# Nanobody design against a plasmid maintenance system killer family protein

The target is a plasmid maintenance system killer family protein from unclassified Cyanobacteriota.

Target sequence: MIRSAGDKRTKRFLEGDRVKECEQISRKAQLLLRQLNRAKTLQDVSSPRYNRLHQLKGELKEFYSLSIDKQYRIIFRWDSENGDAHDVGITDYH

Starting nanobody, numbered sequentially: QVQLVESGGGLVQAGGSLRLSCAASGRLFRTYAIAWFRQAPGKEREFVAAVNYKGRTLYADSVKGRFTISRDNAKNTVFLQMNSLKPEDTAVYYCAAGNLFSLARKPDYLSYWGQGTQVTVSS

In silico complex, binder last:
């Protein structure tokens, strides 16, 4: 279950606010966020393969990434003990 | 959430150099793009430079070749090295943070802001 957003803009998006810069990806982002919110394990978001679930490296190793498209990703911390996602953010970098 | 504190501003002669620091608190610093903006009296805030967590950079045309943005993730700090300073660089300099590097030029899309540090370049 999603427990927190990583920034104010993503929080507004999760609350259902219209975020103009995210309109082109809004439907895909909402579908992925619903899947993440229902997830109890990371395997629950690993399919389909084009989600491209992977752990970030180095200093960001607490974070995982899901692909929205070629430009945008969802990043989050995963608490495996409780099955929760924290610091969920929509980002545009690789 | 994140808190941003700028430092390193001051008075410097034209042609001189100054290094600004933006210290960030919180574990989320490493996920943000960090940008510098500046505001001269009577003007709107203007974009200066941005860096994402992987070190990609953007610069305003007016500062390219003179200013260098860098980040030290171990120190949760972003730096703006300002060389060949001109009187028109005089402004309050702000650091700001957000998730969208491609939109870091636009102040409305940066979620967190510092209080600013004054830079004054004298002739």
């Amino acid at each position: 279950m999603i427990r927190s957003a990583g920034d104010k803009r993503t929080k507004r998006f999760l609350e259902g606010d219209r975020v103009k810069e995210c309109e082109q990806i809004s439907r895909k982002a909402q579908l992925l966020l619903r899947q993440l919110n229902r997830a109890k394990t990371l395997q629950d978001v690993s399919s389909p393969r084009y989600n491209r679930l992977h752990q970030l490296k180095g200093e960001l190793k607490e974070f995982y990434s899901l692909s929205i498209d070629k430009q945008y990703r969802i990043i989050f911390r995963w608490d495996s003990e409780n099955g929760d996602a924290h610091d969920v953010g929509i980002t545009d970098y690789h | 959430q994140v808190q941003l504190v700028e430092s390193g501003g001051g008075l410097v002669q034209a042609g001189g150099s100054l290094r600004l620091s933006c210290a960030a608190s919180g574990r989320l610093f490493r996920t943000y793009a960090i940008a510098w903006f500046r505001q001269a009296p009577g003007k709107e805030r203007e974009f200066v430079a941005a860096v994402n967590y992987k070190g990609r950079t953007l610069y305003a045309d007016s500062v390219k070749g003179r200013f260098t943005i860098s980040r030290d993730n171990a120190k949760n700090t972003v730096f703006l090295q300002m060389n060949s300073l001109k009187p028109e660089d005089t402004a309050v300099y702000y650091c700001a943070a957000g998730n969208l590097f491609s939109l870091a030029r636009k102040p409305d899309y940066l979620s967190y802001w510092g209080q600013g540090t004054q830079v004054t370049v004298s002739s």

Nothing was tested at the bench, so all structures and outcomes here are computed predictions.

## Design 1: Y53R + N99Y

Binder Y53, in CDR2, lay against target L60 and Y93. In CDR3, N99 hydrogen-bonded to target D7 and the backbone at I90 and T91.

The pair scored above the starting nanobody and became the parent. Y99 spread across target G6, D7, I75, G89 and T91 and bonded to the D87 backbone, while R53 lost its packing and sat near like-charged target R73. The ring's broader coverage probably explains the gain, though neither swap was tested alone.

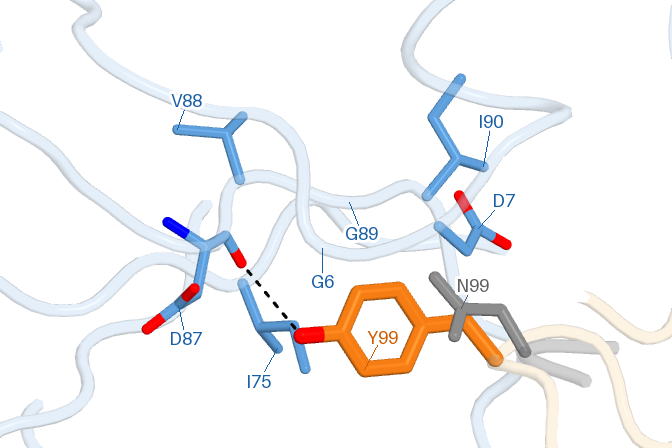
Binder N99Y (old side chain gray, new orange) with target G6, D7, I75 and D87 in blue. These views use one predicted model apiece and draw its polar contacts as dashes; the discussion ignores those that don't recur across predictions.

## Design 2: L28I + L100I

Binder L28, in CDR1, touched target F63 and D87; L100, in CDR3, rested against target Y72, I90 and T91.

This design scored far below the parent. I28 made no lasting contact, and I100 kept only target I90. Isoleucine branches closer to the backbone than leucine, which may have cost reach despite the similar hydrophobicity.

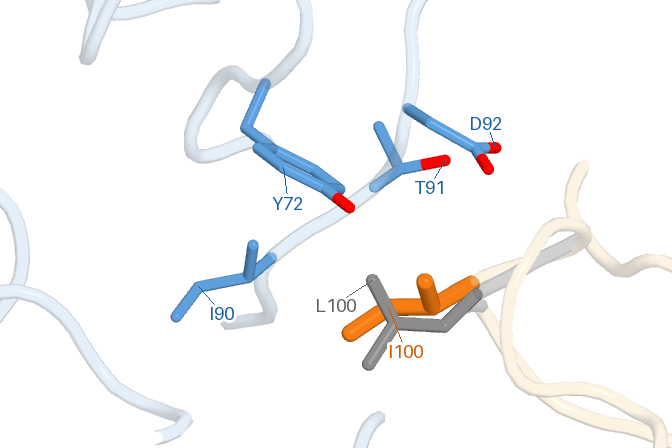
Binder L100I beside target Y72, I90, T91 and D92.

## Design 3: S111H + Y112Q

Late in CDR3, S111 touched target D7 and K8 and bonded to the K8 backbone. Y112 bonded to the target's G6 backbone.

The swaps were computed to be unfavorable. H111 preserved the serine's contacts, but Q112 had no stable partner, and Y99 lost its bond to target D87. Removing the tyrosine may have loosened this edge of the interface.

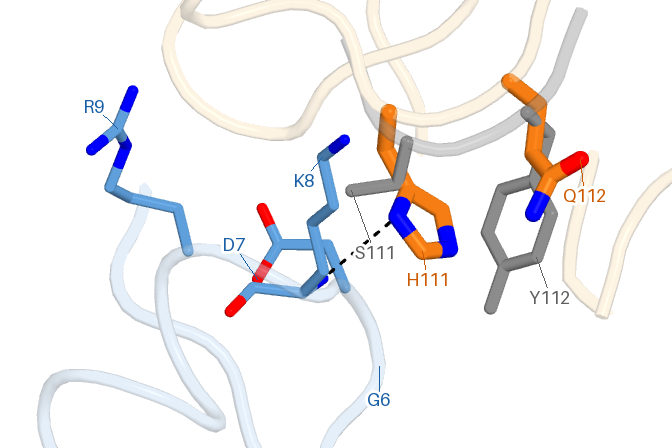
Binder S111H + Y112Q near target G6, D7, K8 and R9.

## Design 4: Y99R + S111D

Binder Y99 bridged the target's G6–D7 loop and the strand residues I75, G89 and T91. S111 adjoined target D7 and K8.

The result fell below the parent. R99 formed a salt bridge with target D7 but gave up I75 and G89, while D111 brought a negative charge near D7. Lost packing and repulsion plausibly outweighed the new ion pair.

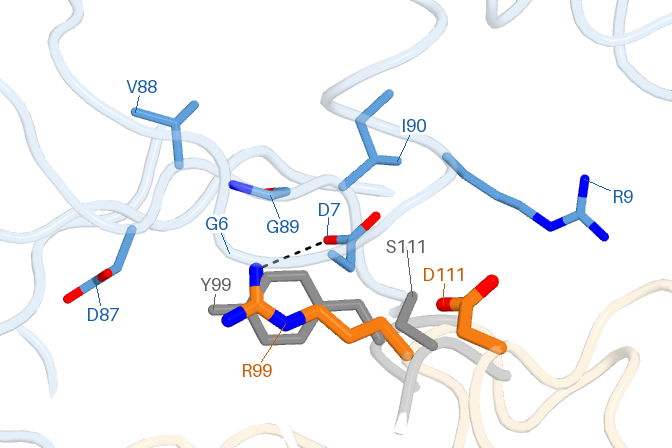
Binder Y99R + S111D with target G6, D7, R9 and G89.

## Design 5: Y32G + Y109K

In CDR1, Y32 bonded to the target's G6 backbone. In CDR3, Y109 lay along target R9, V19 and E21, hydrogen-bonding to E21.

The computed effect was strongly unfavorable. The binder could not be placed reliably, leaving no contacts to interpret. Glycine cannot supply a side-chain bond, and lysine might repel target R9, but both explanations are conjecture.

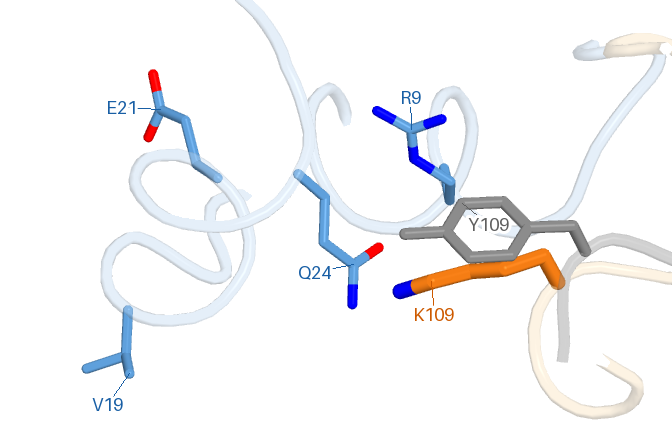
Binder Y109K with target R9, V19, E21 and Q24.

## Design 6: R56S + F101L

Binder R56, in CDR2, leaned on target H94. F101, in CDR3, bonded to target D92 through its backbone.

Together the swaps scored below the parent. L101 kept that bond, and S56 bonded to the H94 backbone. Binder S111 and Y112 lost contacts with target K8 and G6, respectively, but the edited sites offer no clear explanation.

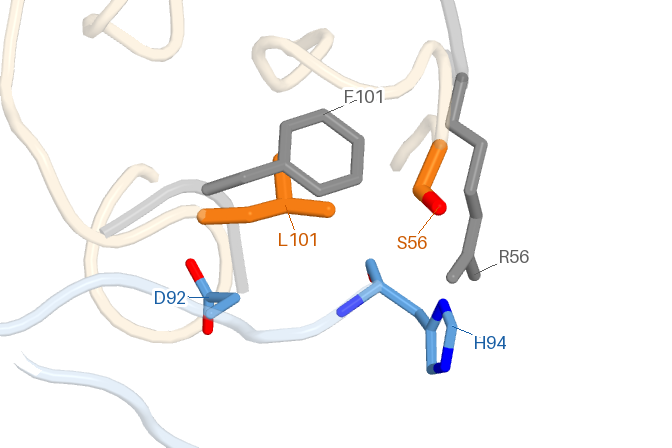
Binder R56S + F101L near target D92 and H94.

## Design 7: R30K + L103R

In CDR1, R30 touched target E59 and L60 and formed a salt bridge with E59. In CDR3, L103 contacted target E21.

This design scored about level with the parent, which was retained. K30 touched E59 without the salt bridge, and R103 only grazed target Y72. The lost contacts may have contributed little, or opposing effects may have canceled.

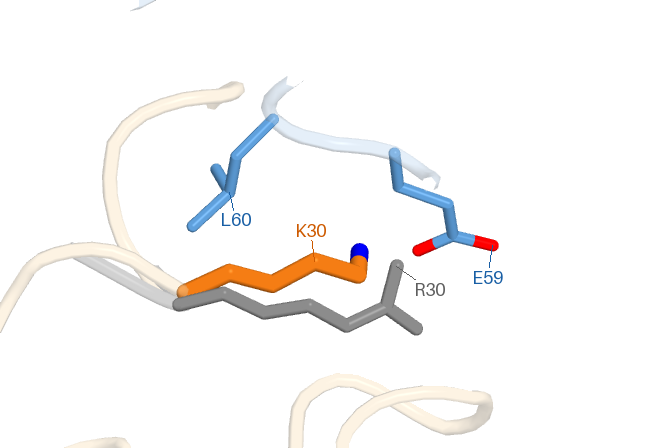
Binder R30K beside target E59 and L60.

## Design 8: L28F + Y99N

Binder L28 met target F63 and D87, while Y99 covered the patch around target G6, I75 and G89.

The pair scored far below the parent. F28 reached target E62, F63 and R77, but N99 held only D7 and T91. Stripping the ring from position 99 was the likelier cause, although F28 may have contributed.

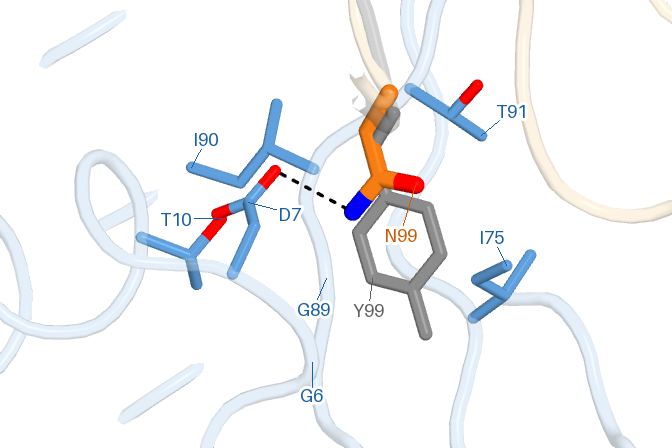
Binder Y99N among target G6, D7, I75, G89 and T91.

## Design 9: Y99N + L110Y

Binder Y99 stretched from target D7 to the D87 backbone, whereas L110, also in CDR3, had no persistent target contact.

The swaps proved strongly unfavorable in the calculation, and no dependable binding arrangement emerged. The starting nanobody had a defined interface with N99, so that residue alone may not explain the result; a bulkier residue at 110 could also have disturbed the loop.

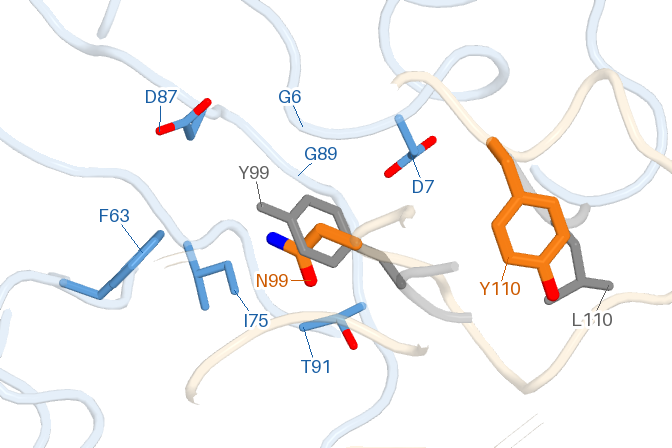
Binder Y99N + L110Y with target G6, D7, I75 and D87.

## Design 10: K54R + Y109F

Binder K54, in CDR2, only brushed target Y93. Y109 contacted target R9, V19 and E21, with a hydrogen bond to E21.

The computed effect was essentially neutral, and the parent stayed. R54 touched target H94, and F109 kept the ring contacts without the hydrogen bond. This suggests that the hydroxyl at 109 was dispensable.

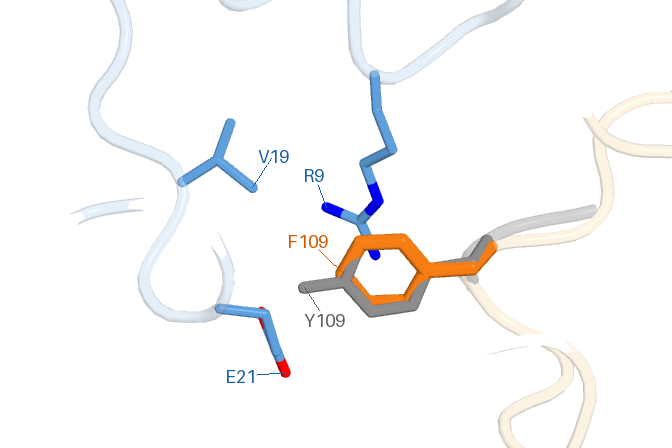
Binder Y109F against target R9, V19 and E21.

## Design 11: L28K + Y32D

Both swaps fell in CDR1, where L28 touched target F63 and D87 and Y32 bonded to the target's G6 backbone.

The design landed far below the parent, with its position on the target uncertain. Lysine may have been a poor neighbor for F63, while aspartate is short and could be repelled by target D7 and D87.

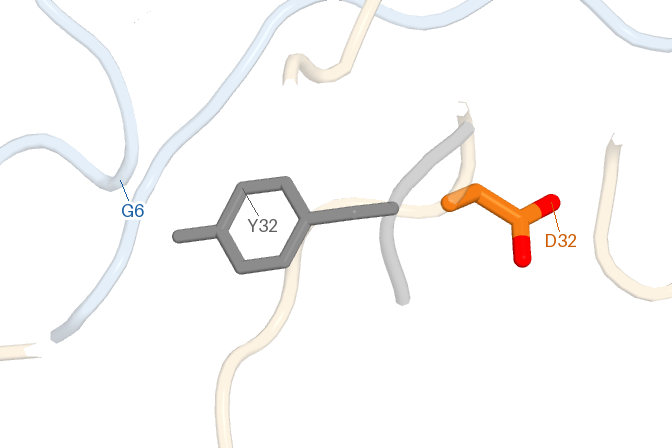
Binder Y32D near target G6, with the variant overlaid on the parent's pose.

## Design 12: R27Y + Y32R

In the parent's CDR1, R27 had no consistent target partner, and Y32 bonded to the target's G6 backbone.

This combination scored above the parent and replaced it. Y27 settled against target F63 and R77 and hydrogen-bonded to E62. R32 kept the G6 bond and added a salt bridge to target D87, which also gained a bond from Y99. Either swap could have helped: the ring offered packing without repelling R77, and arginine combined reach with complementary charge.

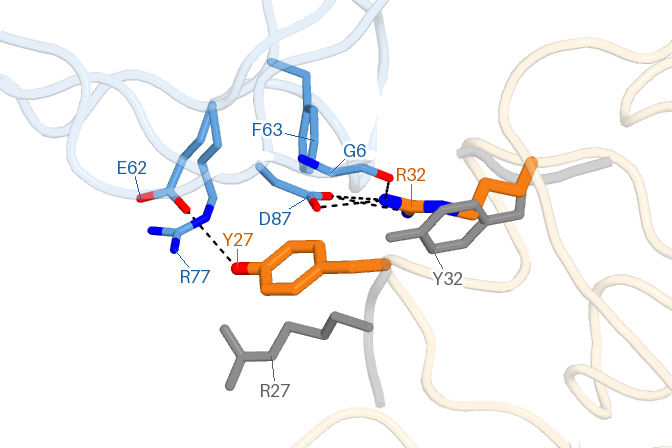
Binder R27Y + Y32R with target G6, E62, F63, R77 and D87.

## Design 13: R30K + R56H

Binder R30 lay against target E59 and L60, ion-paired with E59. R56 now only skimmed target H94.

The pair was computed to be unfavorable. Both new residues reproduced the old contacts, although Y27 lost touch with target R77. The contacts do little to explain the decline.

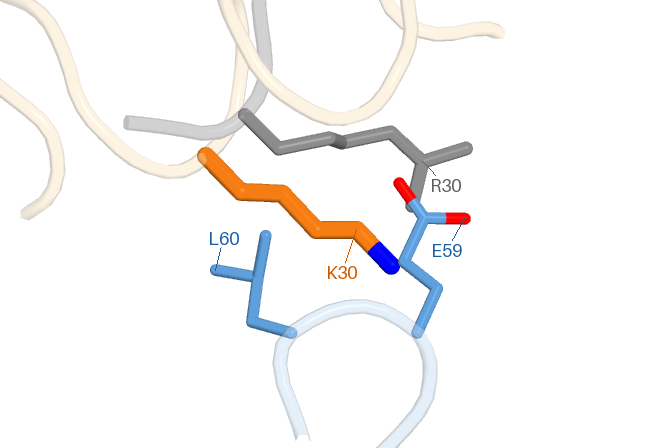
Binder R30K next to target E59 and L60.

## Design 14: R56K + Y99F

Binder R56 had marginal contact with target H94. Besides its ring contacts, Y99 bonded to both the backbone and side chain of target D87.

The design scored below the parent. K56 remained peripheral, and F99 kept the packing but lost the D87 bonds. The missing hydroxyl was a plausible cause.

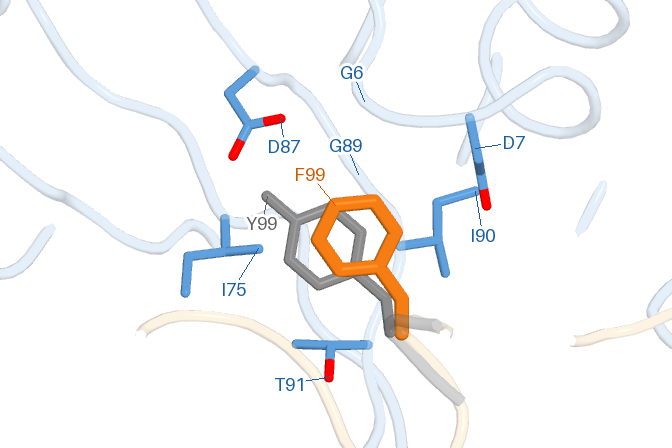
Binder Y99F with target G6, D7, I75, D87 and G89.

## Design 15: R56G + Y99F

These swaps removed the binder side chain that grazed target H94 and the hydroxyl that reached target D87.

Again the computed effect was unfavorable. G56 made no sustained contact, and F99 packed without bonding to D87. The repetition supported a role for the hydroxyl, but both phenylalanine designs also lacked R56, so the causes remained entangled.

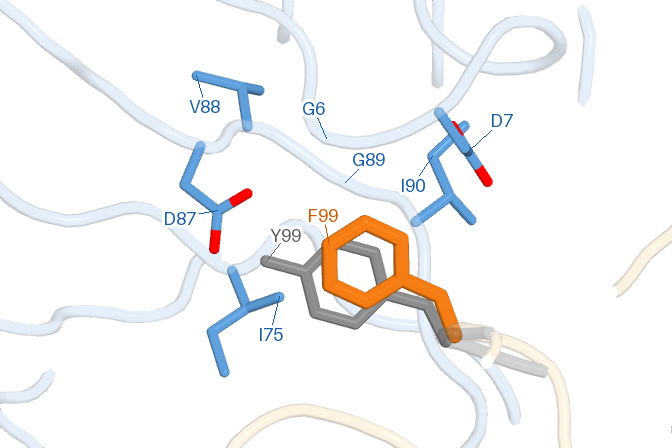
Binder Y99F among target G6, D7, I75 and D87.

## Design 16: R30K + T31V

Binder R30 touched target L60 and paired with E59. Its CDR1 neighbor T31 sat against the hydrophobic target residues L60, F63 and I75.

The pair scored above the parent and was kept. K30 and V31 retained the same contacts. Valine replaces threonine's hydroxyl with a methyl group, probably suiting this nonpolar patch better. R30K had accompanied no gain earlier, which points toward V31 without isolating it.

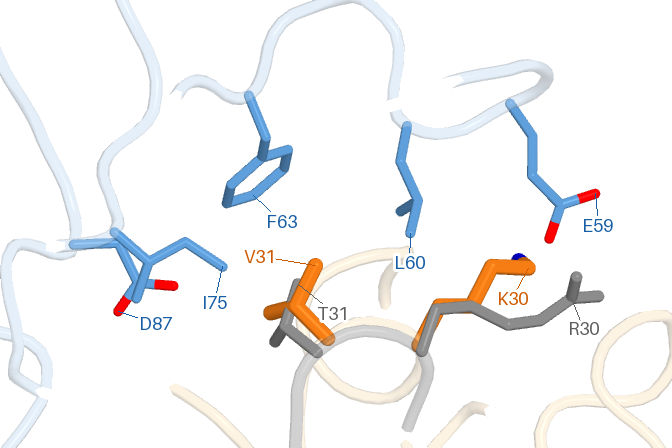
Binder R30K + T31V with target E59, L60, F63 and I75.

## What the target wants from a binder

Design 16 was the best overall, scoring far above the start with a confidently predicted interface. It carried R27Y + R30K + T31V + Y32R + Y53R + N99Y.

Final nanobody: QVQLVESGGGLVQAGGSLRLSCAASGYLFKVRAIAWFRQAPGKEREFVAAVNRKGRTLYADSVKGRFTISRDNAKNTVFLQMNSLKPEDTAVYYCAAGYLFSLARKPDYLSYWGQGTQVTVSS

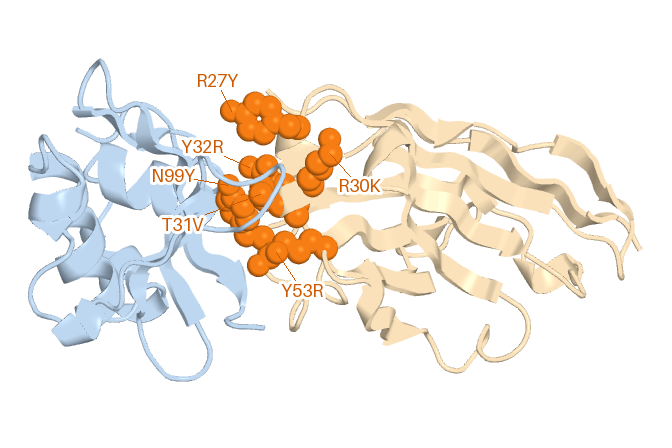
The final complex, with the target pale blue, the binder pale orange and side chains changed from the start as orange spheres.

The predictions favored an interface carried by CDR1 and CDR3. In CDR1, that meant an aromatic ring at 27 against target F63 and R77, a positive charge at 30 for target E59, and a small hydrophobic side chain at 31 for target L60, F63 and I75. At 32 they favored a long, positive hydrogen-bond donor reaching target G6 and D87.

In CDR3, they favored tyrosine at 99, its ring spanning target G6, D7, I75, G89 and T91 and its hydroxyl reaching D87. Leucine suited 100, against target Y72, I90 and T91. Binder F101 and S102 held target D92 by hydrogen bonds, S111 bonded to the target's K8 backbone, and either tyrosine or phenylalanine served at 109 beside target R9.

The predictions argued against losing the ring or hydroxyl at 99, putting glycine or aspartate at 32, and placing negative charge near target D7. Every design that replaced binder L28 or R56 also scored below its parent, despite their slight role in the final interface. Because all swaps came in pairs, these single-position preferences remain inferences.